# A minibinder against a Methanomicrobiales HEPN domain-containing protein

Target sequence: MIRRSDKEICDLLVKSRQRLSAAHLLCKEGLYEDAVNRAYYAMYLSALALLRRKGIQVKTHAGLIAAIGSAYVQTGELAPEHGRALNLAEELREEVEYTICRTISREEAASVIVKAHDFALAAEHIIAGTAH

Starting binder, 79 residues: DRRKERVIDLSLEAAEAYSRIRVGEIRGRDSSAARRELASAISELREALSDDPEVTRRLSDPERAAANLSVIFGWVVFR

This is the structural model for those sequences.
């Protein structure tokens, strides 16, 4: 049985996967800065699903990253490398947005995409594991 | 190099196919086509990396490989 709150969490996980698909297409087209942006938002949506699972509300990107750290990494539920990947992706997104001479290589974009893929999977496993 | 570029392409295709599998599982939809696409991408990765037994061993099960893509990617692309 899916409760309404479980449906909202599932929708966030699906939207996260949709952002990964966009990141893949952008990377394939050589639009690496945009691909990193989409990969970050994939992580953001998966992180929102995790926070909604614990009833935690956040208003900012920094607040979301801090809450993942305190509610999931410090508890041992999420491996520290996923917290670092989320933070690094947000920093890179900001750097690209505000620093015109910063460019992203194909390798960097693909690396962020695969880390976002692993983050989304970790979130899905945590959510599925607590369903029973 | 052309091998590195192929590995990047195949890794991203595997990740995309796996995302469609995951969406299907969340939504209760058939994912047979996505599973075939994943297996194909992983098989091509295994061929491209056949000279590295440790990496090849980790690519033997398509869904397990997809669950560890960032580890495999890091070994091949950035070492």
């Amino acid at each position: 049985m899916i409760r309404r709150s479980d449906k909202e969490i599932c929708d966030l996980l699906v939207k996260s996967r949709q952002r990964l698909s966009a990141a893949h297409l952008l990377c394939k087209e050589g639009l690496y800065e945009d691909a990193v942006n989409r990969a970050y938002y994939a992580m953001y949506l998966s992180a929102l699903a995790l926070l909604r699972r614990k009833g935690i509300q956040v208003k900012t990107h920094a607040g979301l990253i801090a809450a993942i750290g305190s509610a999931y990494v410090q508890t041992g539920e999420l491996a520290p490398e996923h917290g670092r990947a989320l933070n690094l992706a947000e920093e890179l997104r900001e750097e690209v947005e505000y620093t015109i001479c910063r460019t992203i290589s194909r390798e960097e974009a693909a690396s962020v995409i695969v880390k976002a893929h692993d983050f989304a999977l970790a979130a899905e496993h945590i959510i599925a594991g607590t369903a029973h | 190099d052309r091998r590195k570029e192929r590995v990047i392409d195949l890794s991203l295709e595997a990740a995309e196919a796996y995302s469609r599998i995951r969406v299907g599982e969340i939504r209760g939809r058939d994912s047979s086509a996505a599973r075939r696409e994943l297996a194909s991408a992983i098989s091509e990765l295994r061929e491209a990396l056949s000279d590295d037994p440790e990496v090849t061993r980790r690519l033997s099960d398509p869904e397990r490989a997809a669950a560890n893509l960032s580890v495999i990617f890091g070994w091949v692309v950035f070492r």

The site on this HEPN domain-containing protein is a helical surface formed by target residues from C10 to K28 and from R106 to E124. Nonpolar side chains such as A110, I113 and V114 lie near H117, with charged residues around them. The binder meets this surface mainly through its helices 1 and 4.

Every structure and binding outcome here is a computed prediction, and none is measured. Each round tests one or more swaps on the parent, meaning the best design so far.

## The middle of helix 1 and position 70

Round 1 combines L12->Y + A15->M on helix 1. Binder L12 nestles among target H24, C27, A110 and I113, while A15 rests on target H117. The pair likely makes the binder far looser than the parent and is dropped. The variant has no reliably modeled placement. Crowding by the larger side chains is plausible, though their effects cannot be separated.

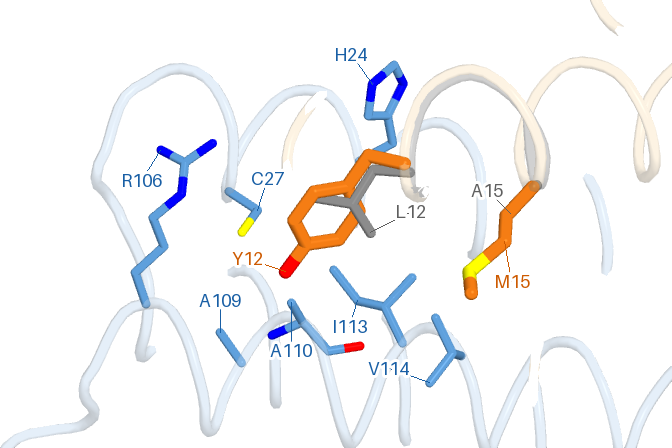
L12->Y + A15->M overlaid on the parent's pose near target H24, C27, A110 and I113, with old side chains gray, new ones orange and target residues blue. Only one of the repeated predictions is pictured each time, with dashes for its possible hydrogen bonds; a bond that most other predictions lack is treated as absent in the text.

Round 2 tries S70->E on helix 4, where the serine touches target V114 and K115 and hydrogen-bonds to target D118. The variant is predicted to behave as a severely compromised binder, so the parent stays. Glutamate forms a salt bridge with target K115 and keeps the backbone bond to D118, but brings its negative charge close to that aspartate. Repulsion and added bulk probably outweigh the new attraction.

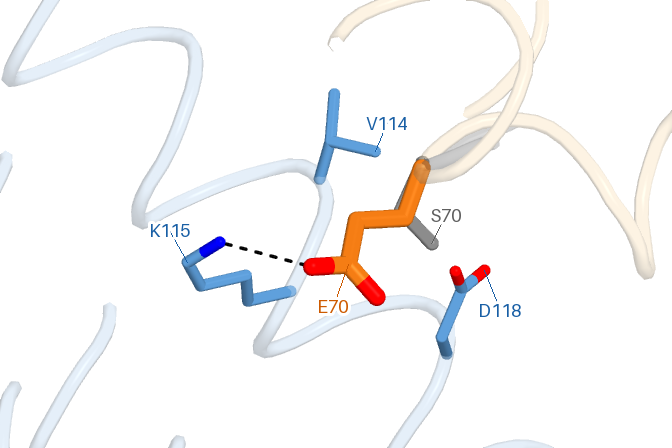
S70->E beside target V114, K115 and D118.

Round 3 pairs L12->S + I26->V, changing the leucine that lies against target A110 and I113 and the isoleucine that covers target C10 and V14. Following these swaps, predicted binding is greatly impaired, and neither is kept. No dependable arrangement of the complex emerges. Both swaps remove nonpolar surface, which may leave too little to bury against the target.

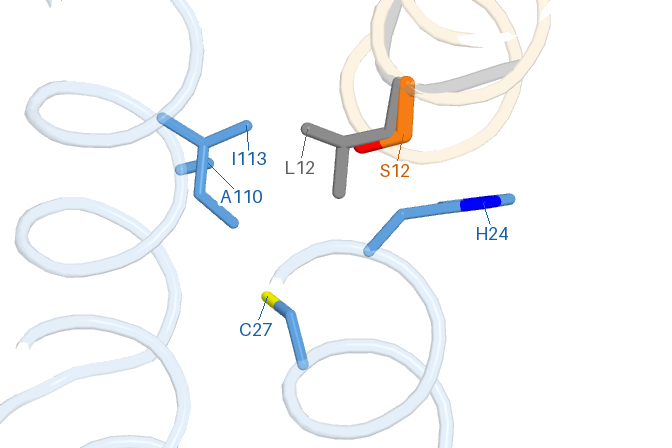
L12->S overlaid on the parent's pose among target H24, C27, A110 and I113.

Round 4 makes A15->S + Y18->Q. Both original residues contact target H117, and the tyrosine also reaches target L121. The result is likely a much looser binder, and the parent stands. Where the variant sits is uncertain. Serine and glutamine are costly to pull out of water and may suit this patch poorly, but either could be responsible.

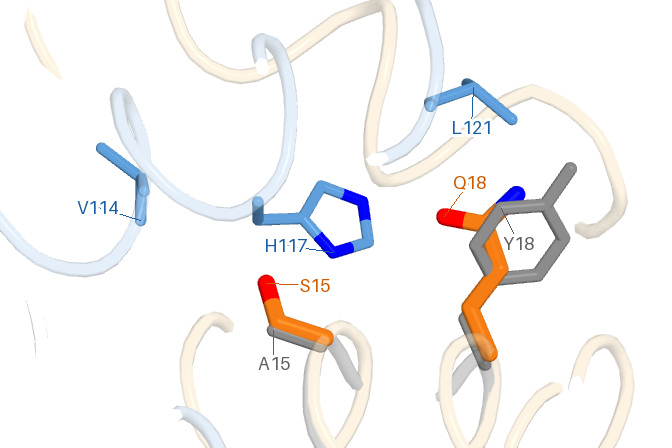
A15->S + Y18->Q superimposed on the parent's pose near target V114, H117 and L121.

Round 5 tests L12->F alone, in the pocket lined by target H24, C27, A110 and I113. The variant is expected to be a badly compromised binder and is set aside. It too lacks a trustworthy docked position. Since phenylalanine is still hydrophobic, the likely problem is the size and rigidity of its ring, which suggests that tyrosine alone could account for round 1.

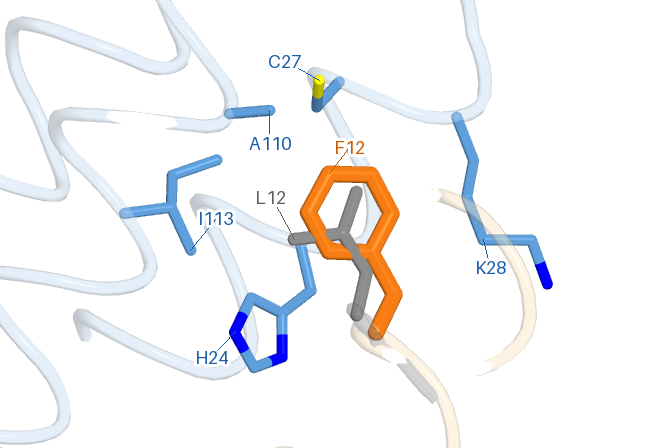
L12->F with target H24, C27, K28, A110 and I113.

## Contacts around target R106, E107 and S111

Round 6 introduces F73->N on helix 4, where the ring spreads over target A110, S111 and V114. After the swap, the modeled complex shows impaired binding, so F73 stays. Asparagine only grazes target V114, and the salt bridge from binder E5 to target R106 disappears. A short polar side chain apparently cannot replace the ring's broad coverage.

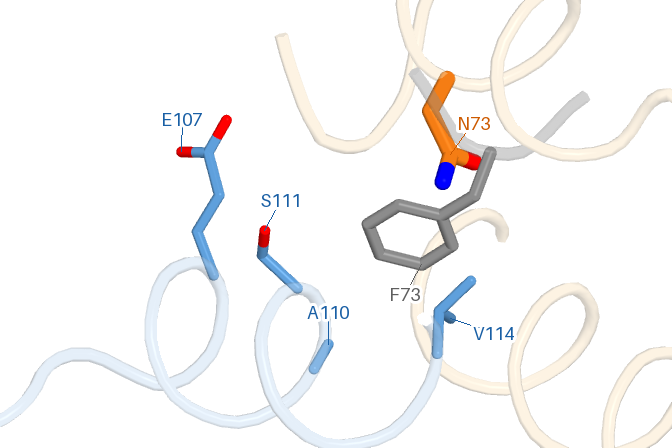
F73->N facing target E107, A110, S111 and V114.

Round 7 makes F78->L in the binder's terminal loop, where phenylalanine leans on target E107 and S111. This likely leaves the binder neither tighter nor looser, and the parent is retained. Leucine keeps the contact with S111 and gives up E107, suggesting that the ring contributes little at this edge.

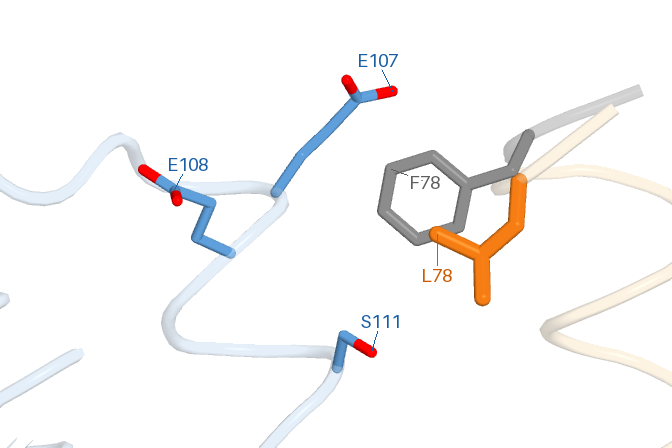
F78->L next to target E107, E108 and S111.

Round 8 tries I8->A on helix 1, where isoleucine lies against target R106 and E107. The variant is predicted to be a far weaker binder and is discarded. Alanine makes no lasting target contact, and binder E5 loses its salt bridge to target R106. Charged side chains have nonpolar stems, and packing against them may steady this end of the helix.

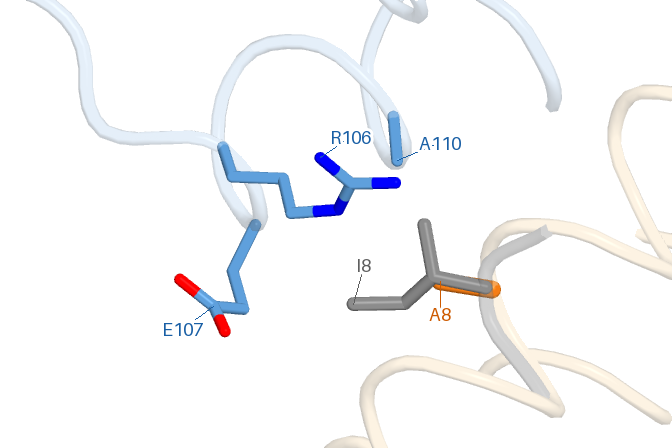
I8->A opposite target R106, E107 and A110.

## Polar contacts and the flanks of the interface

Round 9 combines D9->W + E16->Y. Binder D9 forms a salt bridge with target R106, while E16 hydrogen-bonds to target S21 and touches target H24. With both swaps, computed binding is severely impaired, and the parent stays. The variant cannot be placed with any certainty. Lost polar pairings, bulky rings or both could explain this.

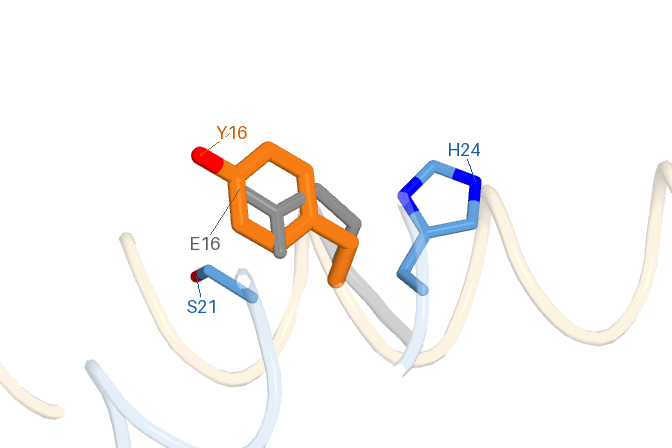
E16->Y overlaid on the parent's pose beside target S21 and H24.

Round 10 tests S70->Y, replacing the serine that sits by target V114, K115 and D118. The swap likely loosens binding and is not kept. Tyrosine preserves the packing and the backbone bond to D118, but not the side-chain hydrogen bond, and binder L69 leaves target H117. Taken with the glutamate result, this suggests that large side chains at position 70 disturb the seating of helix 4.

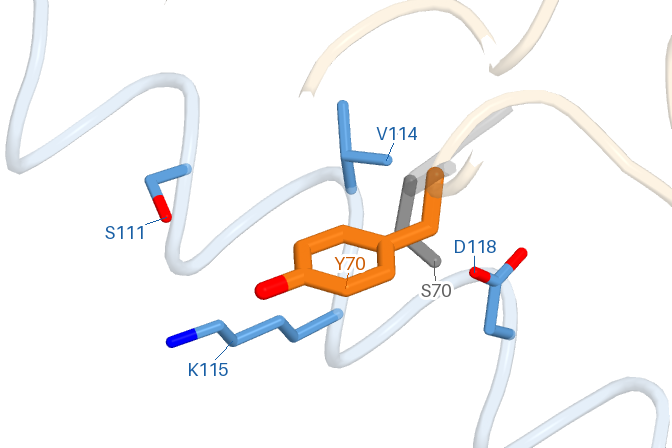
S70->Y with target S111, V114, K115 and D118.

Round 11 pairs I8->V + Y18->F. The isoleucine contacts target R106 and E107, and the tyrosine contacts target H117 and L121. The variant is predicted to be roughly equivalent to the parent, which remains in place. Valine still reaches R106, and phenylalanine keeps both of tyrosine's partners. A smaller branched residue seems tolerable at position 8, and the hydroxyl at 18 looks dispensable, although the swaps could offset each other.

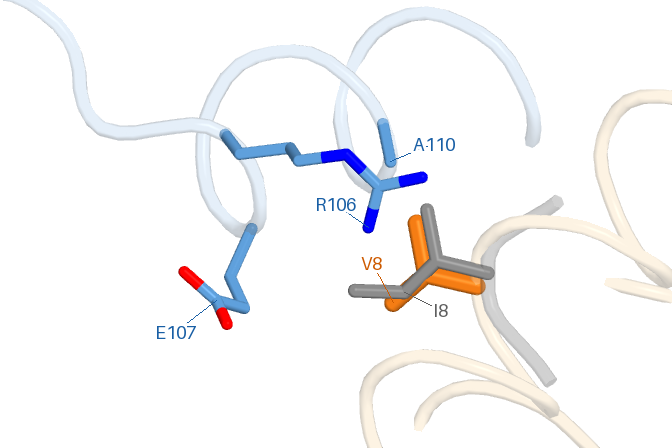
I8->V near target R106, E107 and A110.

Round 12 makes I26->V + L69->V, at residues that rest on target C10 and V14 and on target H117, respectively. Following the pair, modeled binding is much weaker, and both are dropped. Binder V26 holds only target V14, V69 has no stable partner, and distant binder I8 comes away from the target. Shortening both side chains may shift the whole binder, but neither swap is tested alone.

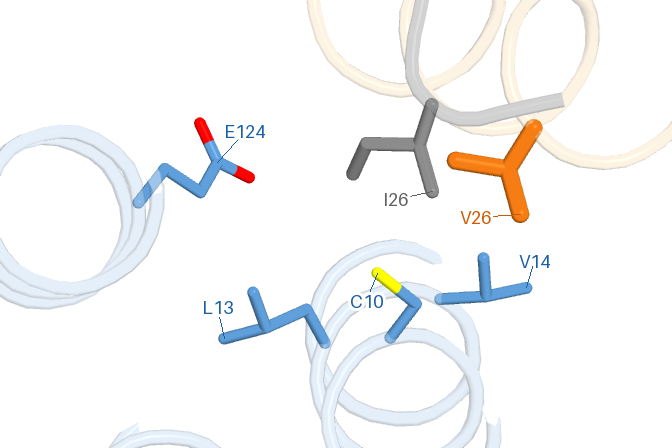
I26->V beside target C10, L13, V14 and E124.

Round 13 applies I8->E + Y18->Q + S19->Q + L69->D. In the parent, I8 meets target R106 and E107, Y18 and L69 meet target H117, and S19 hydrogen-bonds to target R17. The set likely makes the binder far looser and is rejected. No convincing bound arrangement is found. Replacing several packing residues with polar ones is a plausible cause, and a glutamate at position 8 might also repel target E107.

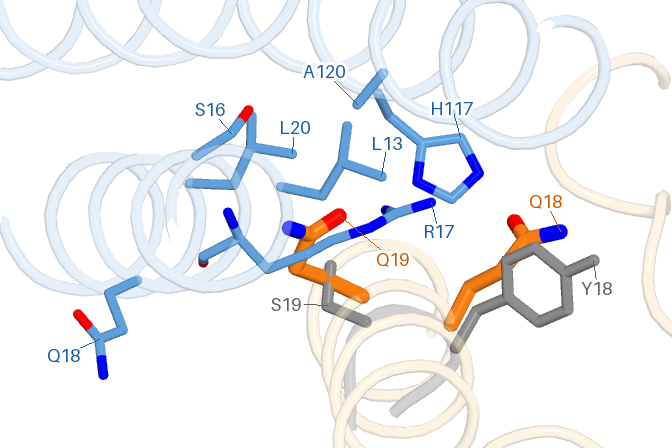
Y18->Q + S19->Q superimposed on the parent's pose near target R17, L20 and H117.

## Helix 1 along target H117 and R17

Round 14 tries A15->I, where alanine touches only target H117. The variant is predicted to behave as an improved binder and becomes the parent. Isoleucine keeps H117 and extends to target L20 and V114, probably filling nonpolar space that a methyl group leaves open. The gain comes even though binder L69 and S70 lose some packing.

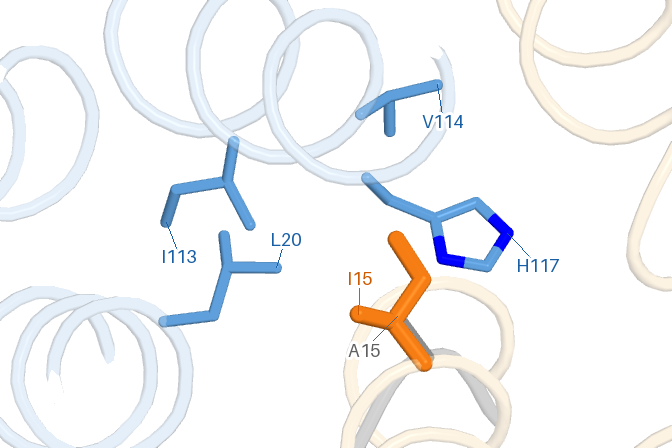
A15->I among target L20, I113, V114 and H117.

Round 15 makes V23->F, where the parent's valine sits against target V14 and R17. After this swap, the complex shows greatly impaired binding in the prediction, so valine stays. Phenylalanine retains only V14, while binder S19 loses packing with target R17 and binder R22 with target E124. The ring seems too large to fit without displacing its neighbors.

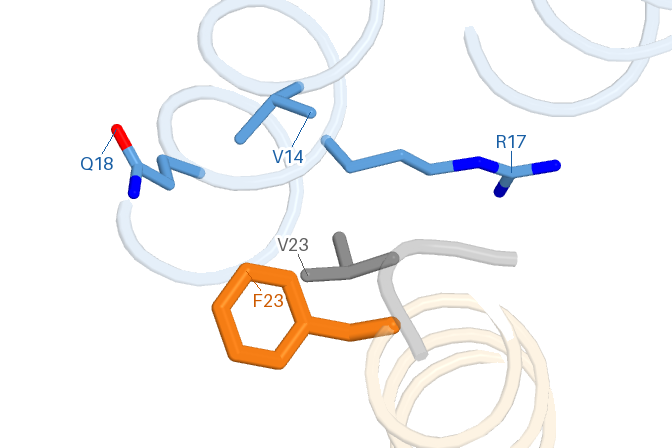
V23->F facing target V14, R17 and Q18.

Round 16 combines I15->R + R22->V. Binder I15 contacts target L20, V114 and H117, while R22 lies along the like-charged target R17 and forms a salt bridge with target E124. The pair likely yields a much looser binder and is not carried forward. The binder docks differently, with R15 taking over the bridge to target E124 and V22 landing on target H24 and H117. Moving the charge into a nonpolar position probably makes the original alignment unfavorable.

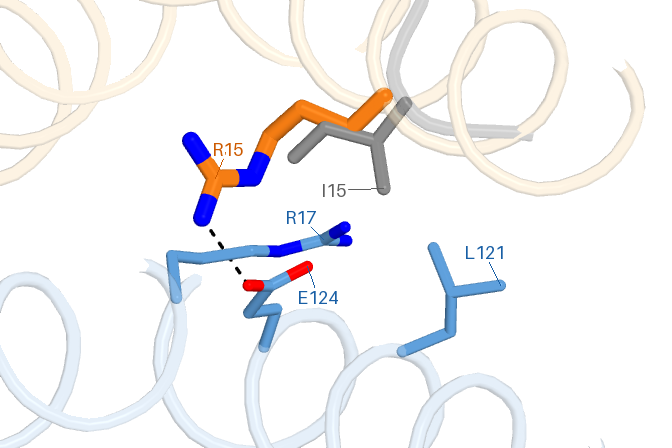
I15->R near target R17, L121 and E124, with the parent overlaid on the variant's pose.

## The E107 edge and the H117–D118 patch

Round 17 tests I8->Y, where the parent's isoleucine touches target E107. The variant is expected to be a compromised binder, and I8 is retained. Tyrosine also meets E107, but a salt bridge between binder E13 and target K28 is lost. The local contacts do little to explain the result, though a branched aliphatic shape may fit here better than a ring.

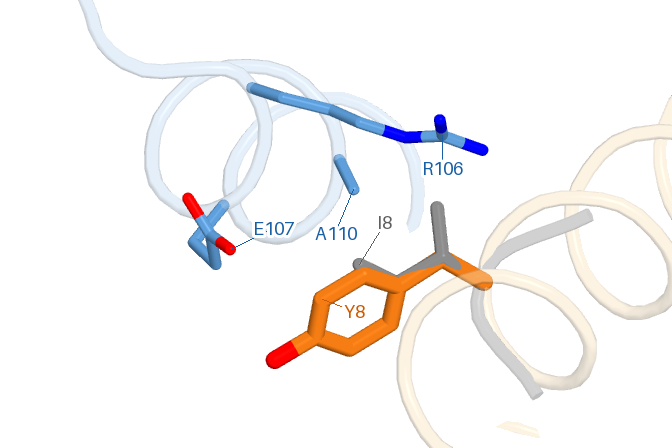
I8->Y beside target R106, E107 and A110.

Round 18 pairs Y18->H + V55->I. The tyrosine rests on target H117 and L121, whereas V55, on binder helix 3, has no persistent target contact. Following these swaps, the modeled complex shows improved binding, and both enter the parent. Histidine keeps the ring's packing and adds a hydrogen bond to target H117, and binder R22 now touches target L121. I55 stays off the interface but could act through the binder's fold, so the credit cannot be assigned.

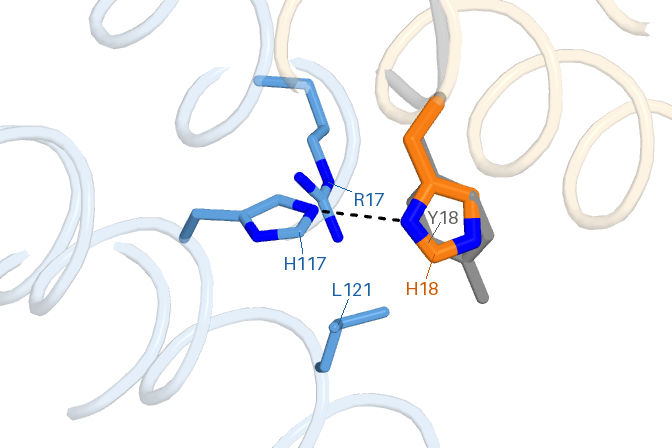
Y18->H with target R17, H117 and L121.

Round 19 applies A65->G + S70->A + W75->Q + F78->G. Binder S70 hydrogen-bonds to target D118 and F78 leans on target E107 and S111, while A65 and W75 on helix 4 have no regular target partner. Together the swaps likely make the binder tighter, and all are kept.

A70 now packs against target D118, binder L69 returns to target H117, and binder R79 reaches target E107 and E108. G65, Q75 and G78 do not steadily engage the target, and binder H18 loses its hydrogen bond. Glycine at 78 may free the tail to settle on the target, but no swap is isolated.

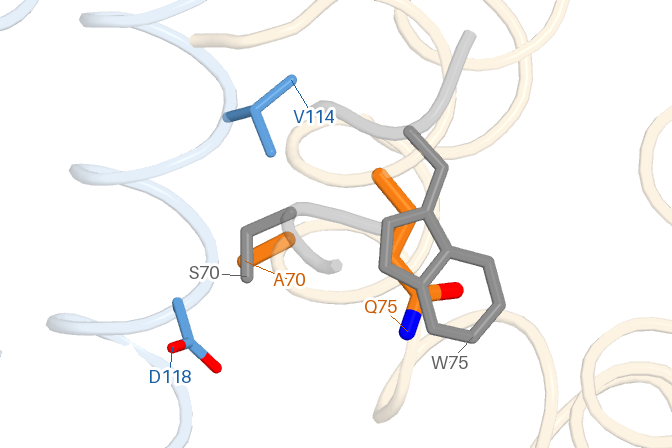
S70->A + W75->Q with target V114 and D118.

## The whole interface

The best design comes from round 19 and is predicted to bind far better than the start, with a confidently modeled interface. It carries A15->I + Y18->H + V55->I + A65->G + S70->A + W75->Q + F78->G.

Final binder: DRRKERVIDLSLEAIEAHSRIRVGEIRGRDSSAARRELASAISELREALSDDPEITRRLSDPERGAANLAVIFGQVVGR

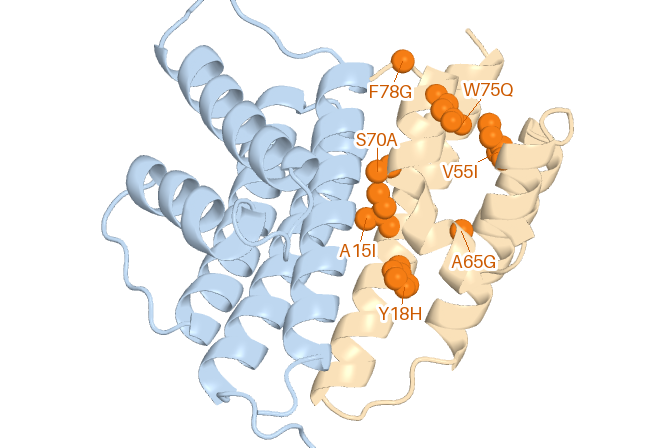
The final complex, with the target pale blue, the binder pale orange and side chains that differ from the start as orange spheres.

The predictions favor closely fitted aliphatic side chains along binder helix 1. These are leucine at 12 against target H24, A110 and I113, isoleucine or perhaps valine at 8, valine at 23, and isoleucine at 15, which finishes against target I113, V114 and H117. A15->I is the only swap shown to help by itself. Rings suit position 18, beside target H117 and L121, and position 73, over target A110, S111 and V114.

Around this core, the favored design keeps binder E5 and D9 paired with target R106 and binder R22 with target E124. Binder E16 and S19 hydrogen-bond to target S21 and R17, respectively. Position 70 appears to need a small side chain more than a hydrogen bond, while 78 tolerates change.

The predictions argue against rings at binder positions 8, 12 and 23, bulky or acidic residues at 70, alanine at 8 and a short polar residue at 73. On the weaker evidence of combined swaps, they also disfavor polar or charged residues at 15 and shortening I26 and L69 together.